# Tuning a nanobody against a winged helix-turn-helix regulator

Target, a winged helix-turn-helix transcriptional regulator: MSKKIEISLDEINEYSRALHCPTRWRIIRLLADGNKPTKEIRNHLGEGCHSTGKQNLYYHLSELSSAGIIEMANYREEGGGAPEKVWELAVEQITVDLLKGELKDDCDN

Starting nanobody: EVQLVESGGGLVQAGESLRLSCAASGSDSEPNRAGWYRQPPGKQREGVAAIRRKRRFEYAESVKGRFAISKANAKNTVYLQMNSLRPEDTAVYYCKVNAPLDLYWGQGTQVTVSS

In silico complex, binder last:
Amino acid sequence: MSKKIEISLDEINEYSRALHCPTRWRIIRLLADGNKPTKEIRNHLGEGCHSTGKQNLYYHLSELSSAGIIEMANYREEGGGAPEKVWELAVEQITVDLLKGELKDDCDN
Amino acid sequence: EVQLVESGGGLVQAGESLRLSCAASGSDSEPNRAGWYRQPPGKQREGVAAIRRKRRFEYAESVKGRFAISKANAKNTVYLQMNSLRPEDTAVYYCKVNAPLDLYWGQGTQVTVSS
Repeated sequence: MSKKIEISLDEINEYSRALHCPTRWRIIRLLADGNKPTKEIRNHLGEGCHSTGKQNLYYHLSELSSAGIIEMANYREEGGGAPEKVWELAVEQITVDLLKGELKDDCDN
Repeated sequence: EVQLVESGGGLVQAGESLRLSCAASGSDSEPNRAGWYRQPPGKQREGVAAIRRKRRFEYAESVKGRFAISKANAKNTVYLQMNSLRPEDTAVYYCKVNAPLDLYWGQGTQVTVSS
């Protein structure tokens, strides 16, 4: 269960889209300390993210999750409410091998 | 609502093969990650194999070279081919699927490998 991945150049745009936002760097750092429910992530970001609302947080989580950098680990029961989503860091290191992998050529297929 | 239906478990002898299937219903998009976990008797659930988008494969060290995960996108189905089975592979096998903001588990299918 390695949290290190190697990518080719044709994949780099997907990861750079997810990682170019400093708010998402803070989310990654929070999850490096352990799995966190959405509410805890929001509380940590509230001090530095006054321009970020609840819907913006879900957008950040969705961008990181769609790139496979974070994922849901489980649901946690909260008394009297809907289960809370708990997030986990899925990738800690991304390596781009500039010389490995091949660019697709229309003529090779 | 997404539902995962597992099949293919059973009782086999050591050295034999089984193929597990996990069919997803109610989903209209490709998951970020789909995979298999197992819970051996009296032990905690552990990761076995997973497939991410772009055909990225993950395997536990104990199954590398023996198990192969694959998927058929047209059928929304993930497969686990288990070759050279050993008694220590005996467990309930669970399918797990991660969507961007959601997580789904199958009900589990029993695999028993006799010596």

The starting binder meets target Glu11 and Glu14 with CDR2, target Ser65 and Ser66 with all three CDRs, and the strands carrying target Glu71 to Tyr75, Lys85 and Trp87 mainly with CDR3. Numbering is sequential along each chain, with no antibody scheme applied.

All structures and binding outcomes here are computed, and nothing was measured. Each round mutates the binder and compares it with the reference, the best design so far.

## The CDR2 and CDR3 contacts

Round 1 puts Arg53Gln/Arg56Tyr/Leu103Ser on the binder, and predicted binding falls sharply. In the reference, Arg53 hydrogen-bonds to the backbone of target Ser66, Arg56 forms a salt bridge with target Glu11, and Leu103 rests on target Met72 and Tyr75. The variant has no reliable pose. Giving up positive charge and a hydrophobic contact together may be too much.

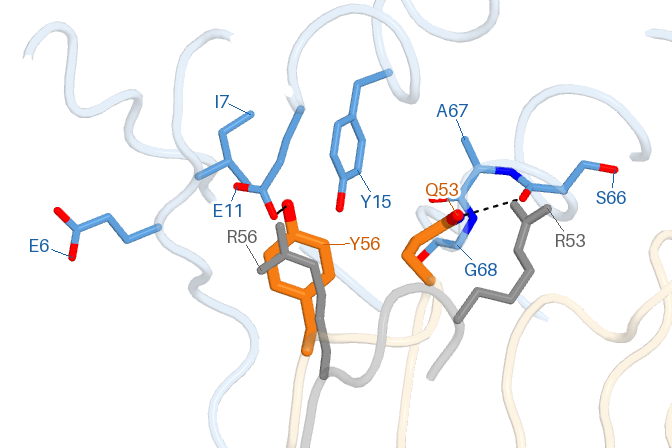
Arg56Tyr and Arg53Gln near target Glu11, Tyr15 and Ser66, with old side chains gray, new ones orange and target residues blue. Each close-up shows one of several predicted models, with close polar atoms joined by dashes; the discussion ignores those that don't recur across predictions.

Round 2 is Asn98Asp/Pro100Asp/Asp102Ser, which is predicted to weaken binding greatly. The original residues hold the backbone of target Met72, target Ser65 and target Lys85, respectively. The variant cannot be placed with confidence. Replacing proline may loosen CDR3, and the new aspartates may sit poorly near target Glu71.

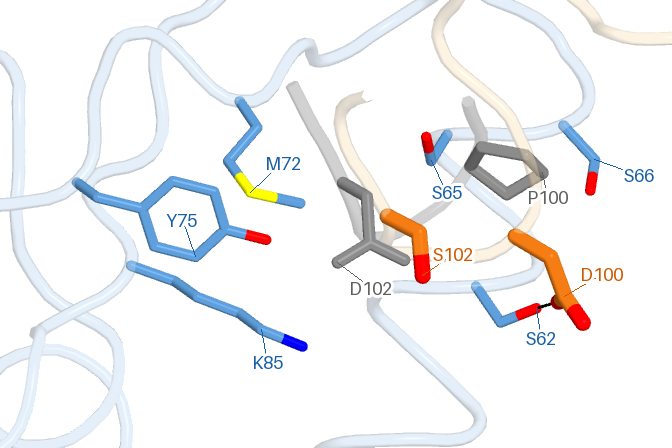
Pro100Asp and Asp102Ser beside target Ser65, Tyr75 and Lys85.

In round 3, modelled binding by Ala34Thr/Lys54Gly/Leu103Val surpasses that of the reference. Val103 lies along target Met72, Ala73, Asn74 and Tyr75, a longer stretch than leucine covered. Position 34 makes no stable contact either way, and Gly54 gives up a salt bridge to target Glu14. Elsewhere, binder Tyr37 and Ala50 settle against target Met1, while Asp102 loses target Lys85. Valine's compact, branched shape plausibly suits the strand, though its share cannot be isolated. All three mutations carry forward.

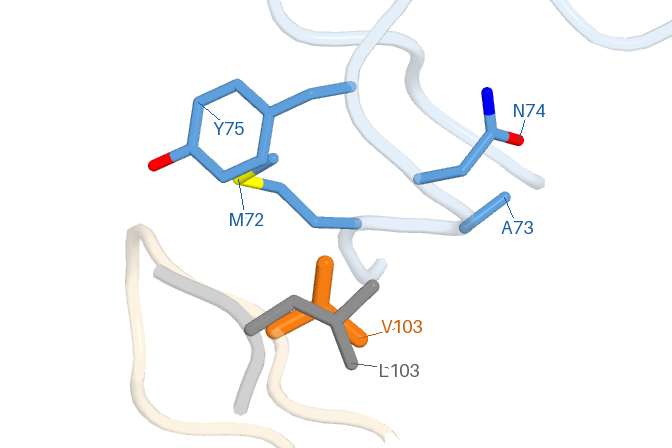
Leu103Val along target Met72 to Tyr75.

For round 4, modelling suggests that Arg53Asn/Arg56Met/Asn98Leu costs the binder a great deal of affinity. No trustworthy pose emerges. Methionine cannot reproduce the Arg56 salt bridge to target Glu11, and a leucine side chain lacks the amide that Asn98 can offer the backbone of target Met72.

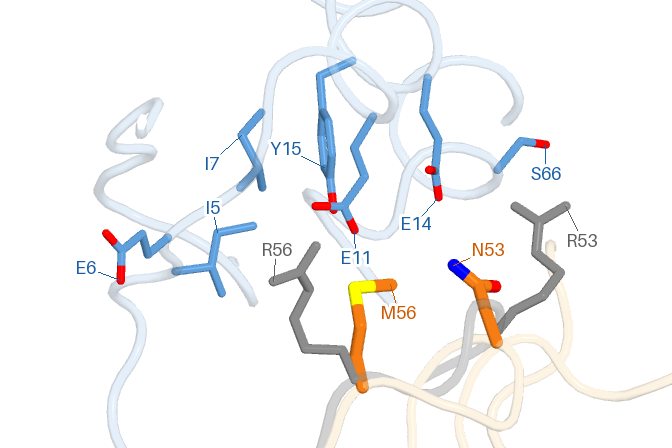
Arg56Met and Arg53Asn, laid onto the reference pose, near target Glu11, Glu14 and Ser66.

The round 5 variant, Arg53Gln/Glu58Trp/Val103His, is expected to bind far less strongly. Gln53 keeps the hydrogen bond to target Ser66. Trp58 leans on target Met1, but binder Tyr37 and Ala50 lose their hold there. His103 bonds to and touches only target Met72, where valine spanned the strand. The bulkier rings may be disrupting a close fit.

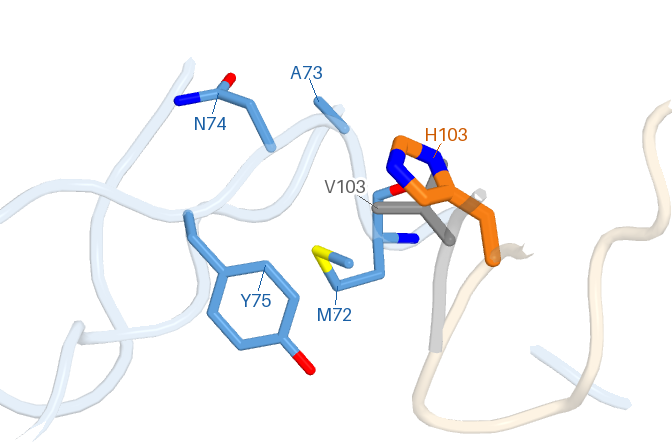
Val103His against target Met72 to Tyr75.

## The acidic helix and the strand surface

Round 6 is Arg56Ile, and the predicted binding verdict is worse. Arginine packs against target Ile5, bonds to the backbone of target Glu6 and pairs with target Glu11. Isoleucine only grazes that area, and binder Val103 also slips off target Asn74 and Tyr75. Binder Arg55 picks up target Glu14, apparently without compensating. This single mutation suggests that position 56 benefits from arginine's reach, charge and hydrogen bonding.

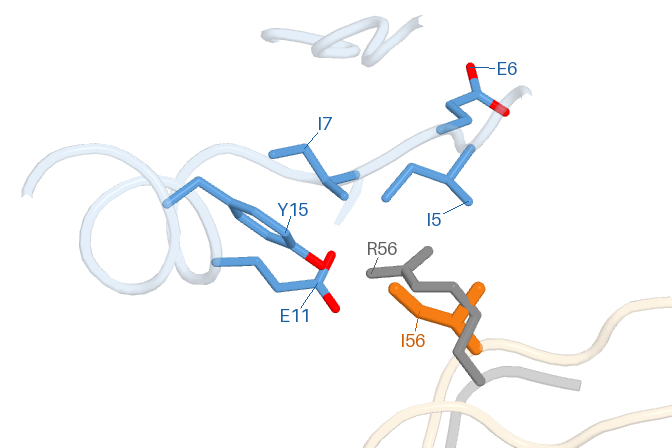
Arg56Ile near target Ile5, Glu6, Glu11 and Tyr15.

With Arg56Lys/Lys96Leu/Leu101Ala in round 7, computed binding goes far down. Lys56 preserves the pairing with target Glu11 but not the bond to target Glu6. Leu96 forfeits a salt bridge to target Glu71, and Ala101 is too short to reach target Ser62 and Trp87 as leucine did. Binder Asn98 also releases target Met72. Any of these losses could contribute.

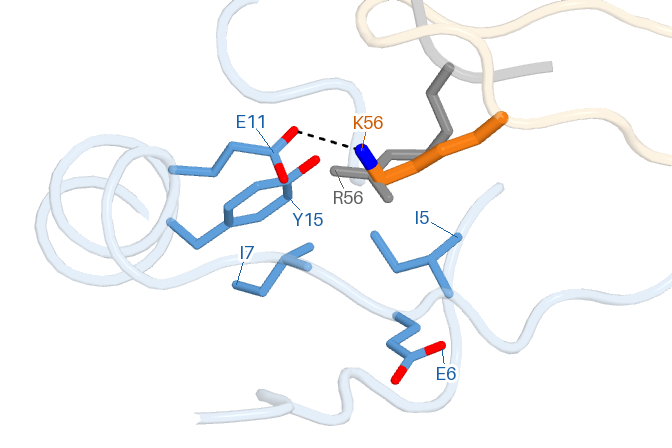
Arg56Lys near target Glu6, Ile7 and Glu11.

Round 8, Arg33Lys/Leu101Tyr/Val103Tyr, is predicted to weaken binding severely. Lys33 still pairs with target Glu71. Tyr101 hydrogen-bonds to target Ser62 but leaves target Trp87, and Tyr103 no longer packs on target Tyr75. Binder Lys96, Asn98 and Trp105 all lose polar links to the strand, so the tyrosines may be pushing CDR3 out of position.

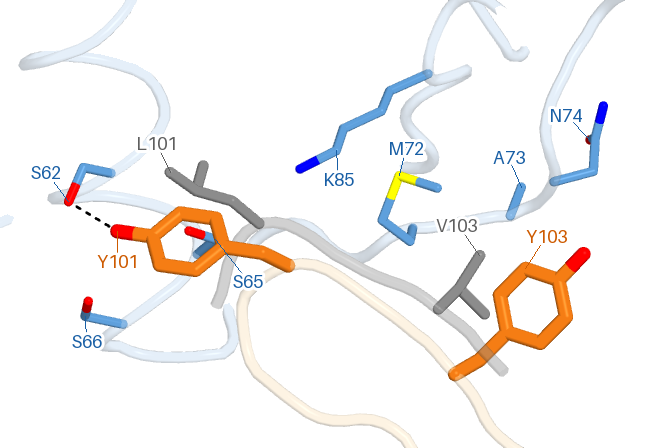
Leu101Tyr and Val103Tyr near target Ser62, Met72, Asn74 and Lys85.

In round 9, modelled binding by Arg33Phe/Tyr59Ala/Leu101Val trails the reference badly. Phe33 cannot form a salt bridge with target Glu71, valine has less reach than leucine toward target Trp87, and Tyr59 had only brushed target Met1. With no dependable pose, the cause stays uncertain.

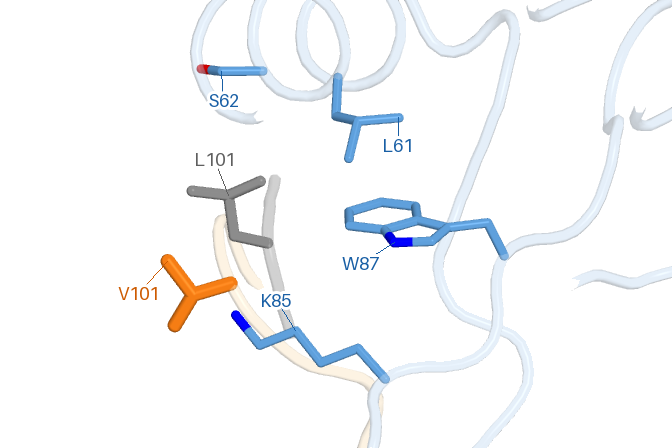
Leu101Val, laid onto the reference pose, among target Leu61, Ser62, Lys85 and Trp87.

## The target's N-terminus

Modelling of round 10 suggests that Glu58Asn gains affinity for the binder. Glutamate hardly touched target Met1, whereas asparagine packs against it and hydrogen-bonds to the backbone of target Ser2. Binder Arg52 also shifts, gaining a salt bridge to target Glu14. A short, neutral amide seems well suited to an exposed backbone. This becomes the reference.

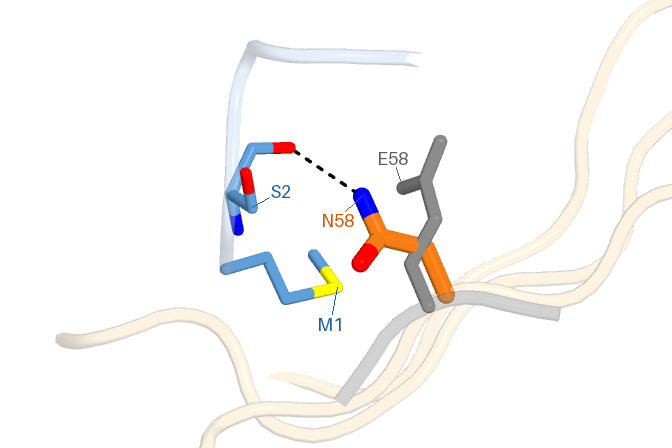
Glu58Asn beside target Met1 and Ser2.

The round 11 variant, Asn58Asp, is expected to bind much less strongly. Aspartate keeps the same contacts with target Met1 and Ser2, so local contacts do not explain the drop. Farther off, binder Arg52 loses target Glu14 and Ser66, and Lys96 loses target Met72. Since both Glu and Asp fare worse than Asn here, negative charge is a likely liability against this glutamate-rich site.

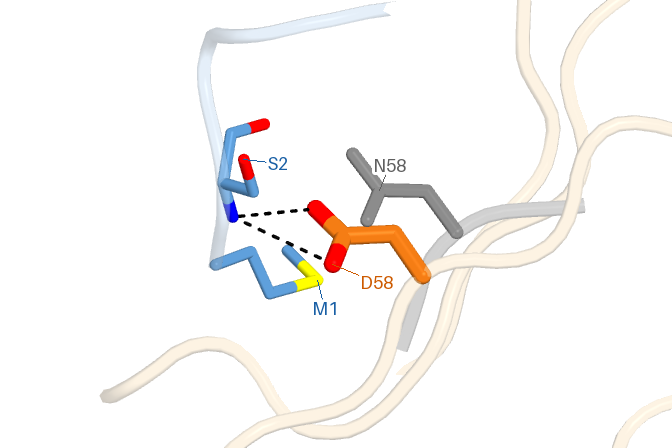
Asn58Asp beside target Met1 and Ser2.

For round 12, Asn58Ile/Lys96Asn/Val103Pro, the computed verdict is much worse. The complex has no convincing pose. Isoleucine lacks the amide of Asn58, asparagine cannot replace the Lys96 salt bridges to target Glu71 and Glu88, and proline may distort CDR3 along the target strand.

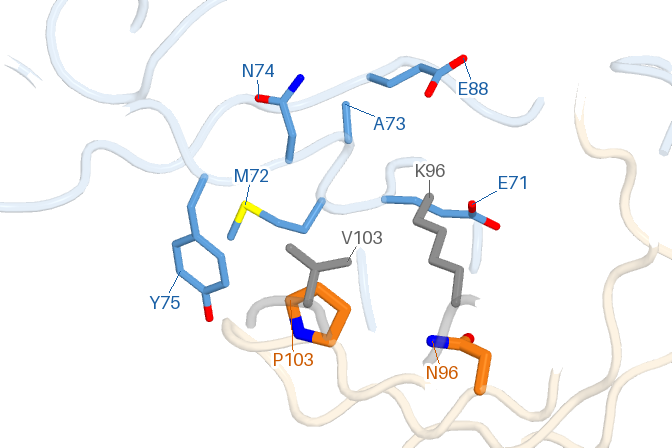
Val103Pro and Lys96Asn near target Glu71 to Tyr75 and Glu88.

## Around target Ser62 to Glu71

Round 13 puts Arg53Leu on the binder, and predicted binding goes down. Leucine gives up the hydrogen bond to target Ser66 and merely skims target Glu14. It appears to lose a polar contact without finding a surface to pack against.

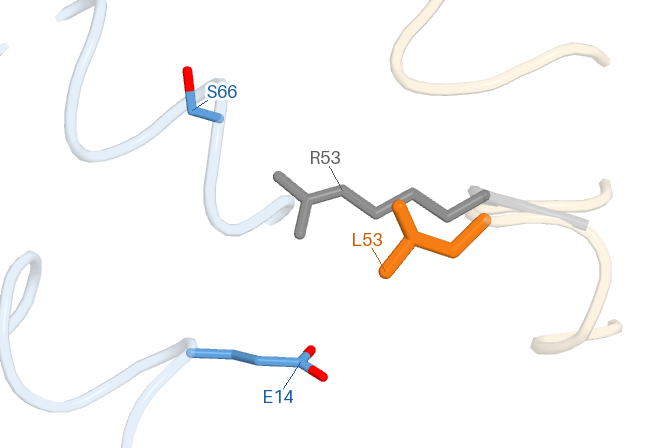
Arg53Leu near target Glu14 and Ser66.

Round 14 is Asn32Thr/Arg33Ala/Arg53Leu, which is predicted to strengthen binding. Thr32 drops a hydrogen bond to target Ser65, and Ala33 drops the salt bridge to target Glu71, which binder Arg52 takes over. This time Leu53 packs against target Ala67 and Gly68. The CDR1 changes may make room for CDR2 to rearrange, although their separate roles are unresolved. A mutation that is unfavorable alone can thus belong to a favorable combination. All three carry forward.

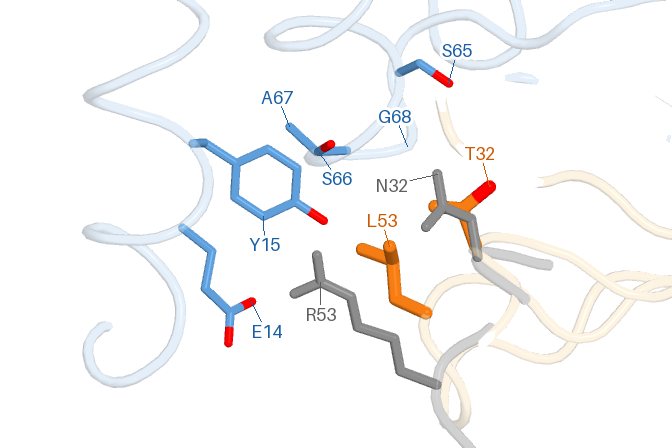
Arg53Leu and Asn32Thr around target Ser65 to Gly68.

In round 15, computed binding by Arg52Gly/Tyr59Pro/Leu101Ile falls far short of the reference. Glycine removes the Arg52 salt bridge to target Glu71, and proline may distort the binder strand next to Asn58. Isoleucine changes the shape of a side chain nestled among target Tyr58, Leu61, Ser62 and Trp87. The pose is too uncertain to separate these effects.

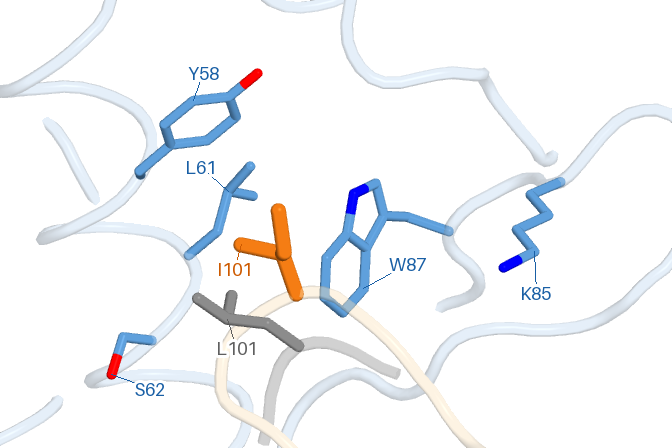
Leu101Ile among target Tyr58, Leu61, Ser62 and Trp87.

For round 16, modelling suggests a large loss of affinity with Arg52Phe/Ala99Gln/Leu101Tyr. Phe52 only brushes target Glu71, and Gln99 does no more than alanine at target Ser65. Tyr101 bonds to the backbone of target Tyr58 but stops packing on target Leu61 and Trp87. That new hydrogen bond seems not to repay the lost packing and salt bridge.

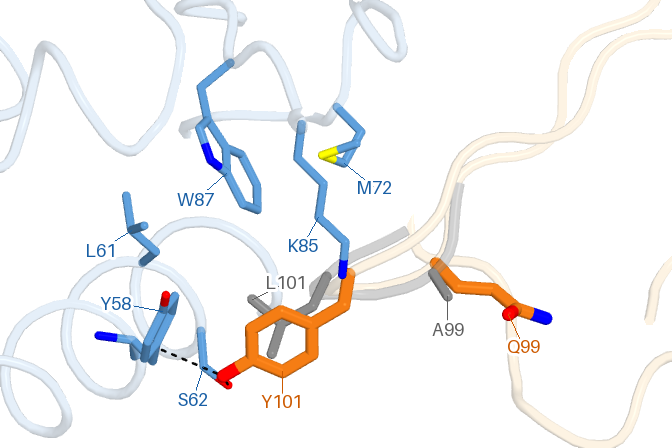
Leu101Tyr and Ala99Gln near target Tyr58, Ser62 and Trp87.

## What this target wants

The best design comes from round 14 and carries Asn32Thr/Arg33Ala/Ala34Thr/Arg53Leu/Lys54Gly/Glu58Asn/Leu103Val. It has a confidently modelled interface and is predicted to bind far better than the starting nanobody.

Final sequence: EVQLVESGGGLVQAGESLRLSCAASGSDSEPTATGWYRQPPGKQREGVAAIRLGRRFNYAESVKGRFAISKANAKNTVYLQMNSLRPEDTAVYYCKVNAPLDVYWGQGTQVTVSS

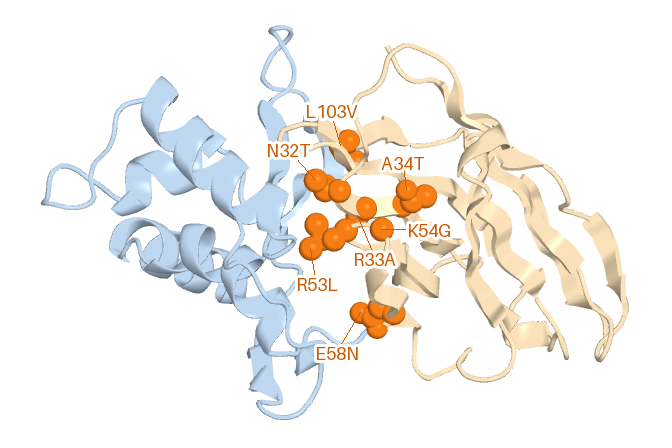
The final complex, with the target pale blue, the binder pale orange and side chains that differ from the start as orange spheres.

The predictions favor well-placed positive charges: binder Arg55 and Arg56 at the helix bearing target Glu11 and Glu14, and binder Arg52 and Lys96 at target Glu71. Of these, only Arg56 is tested alone. At binder position 58 they favor neutral asparagine, which joins Tyr37 and Ala50 around target Met1.

In CDR3, they favor Leu101 against target Leu61 and Trp87 and compact Val103 along target Met72 to Tyr75, with Asn98, Pro100 and nearby Trp105 supplying hydrogen bonds. This evidence comes from combined mutations, so it is less certain. Leu53 is favored only alongside the CDR1 changes.

The predictions argue against an acid at binder position 58 or a hydrophobic replacement for Arg56. More tentatively, they disfavor bulky rings at 101 or 103 and removing the charge at 52 or 96.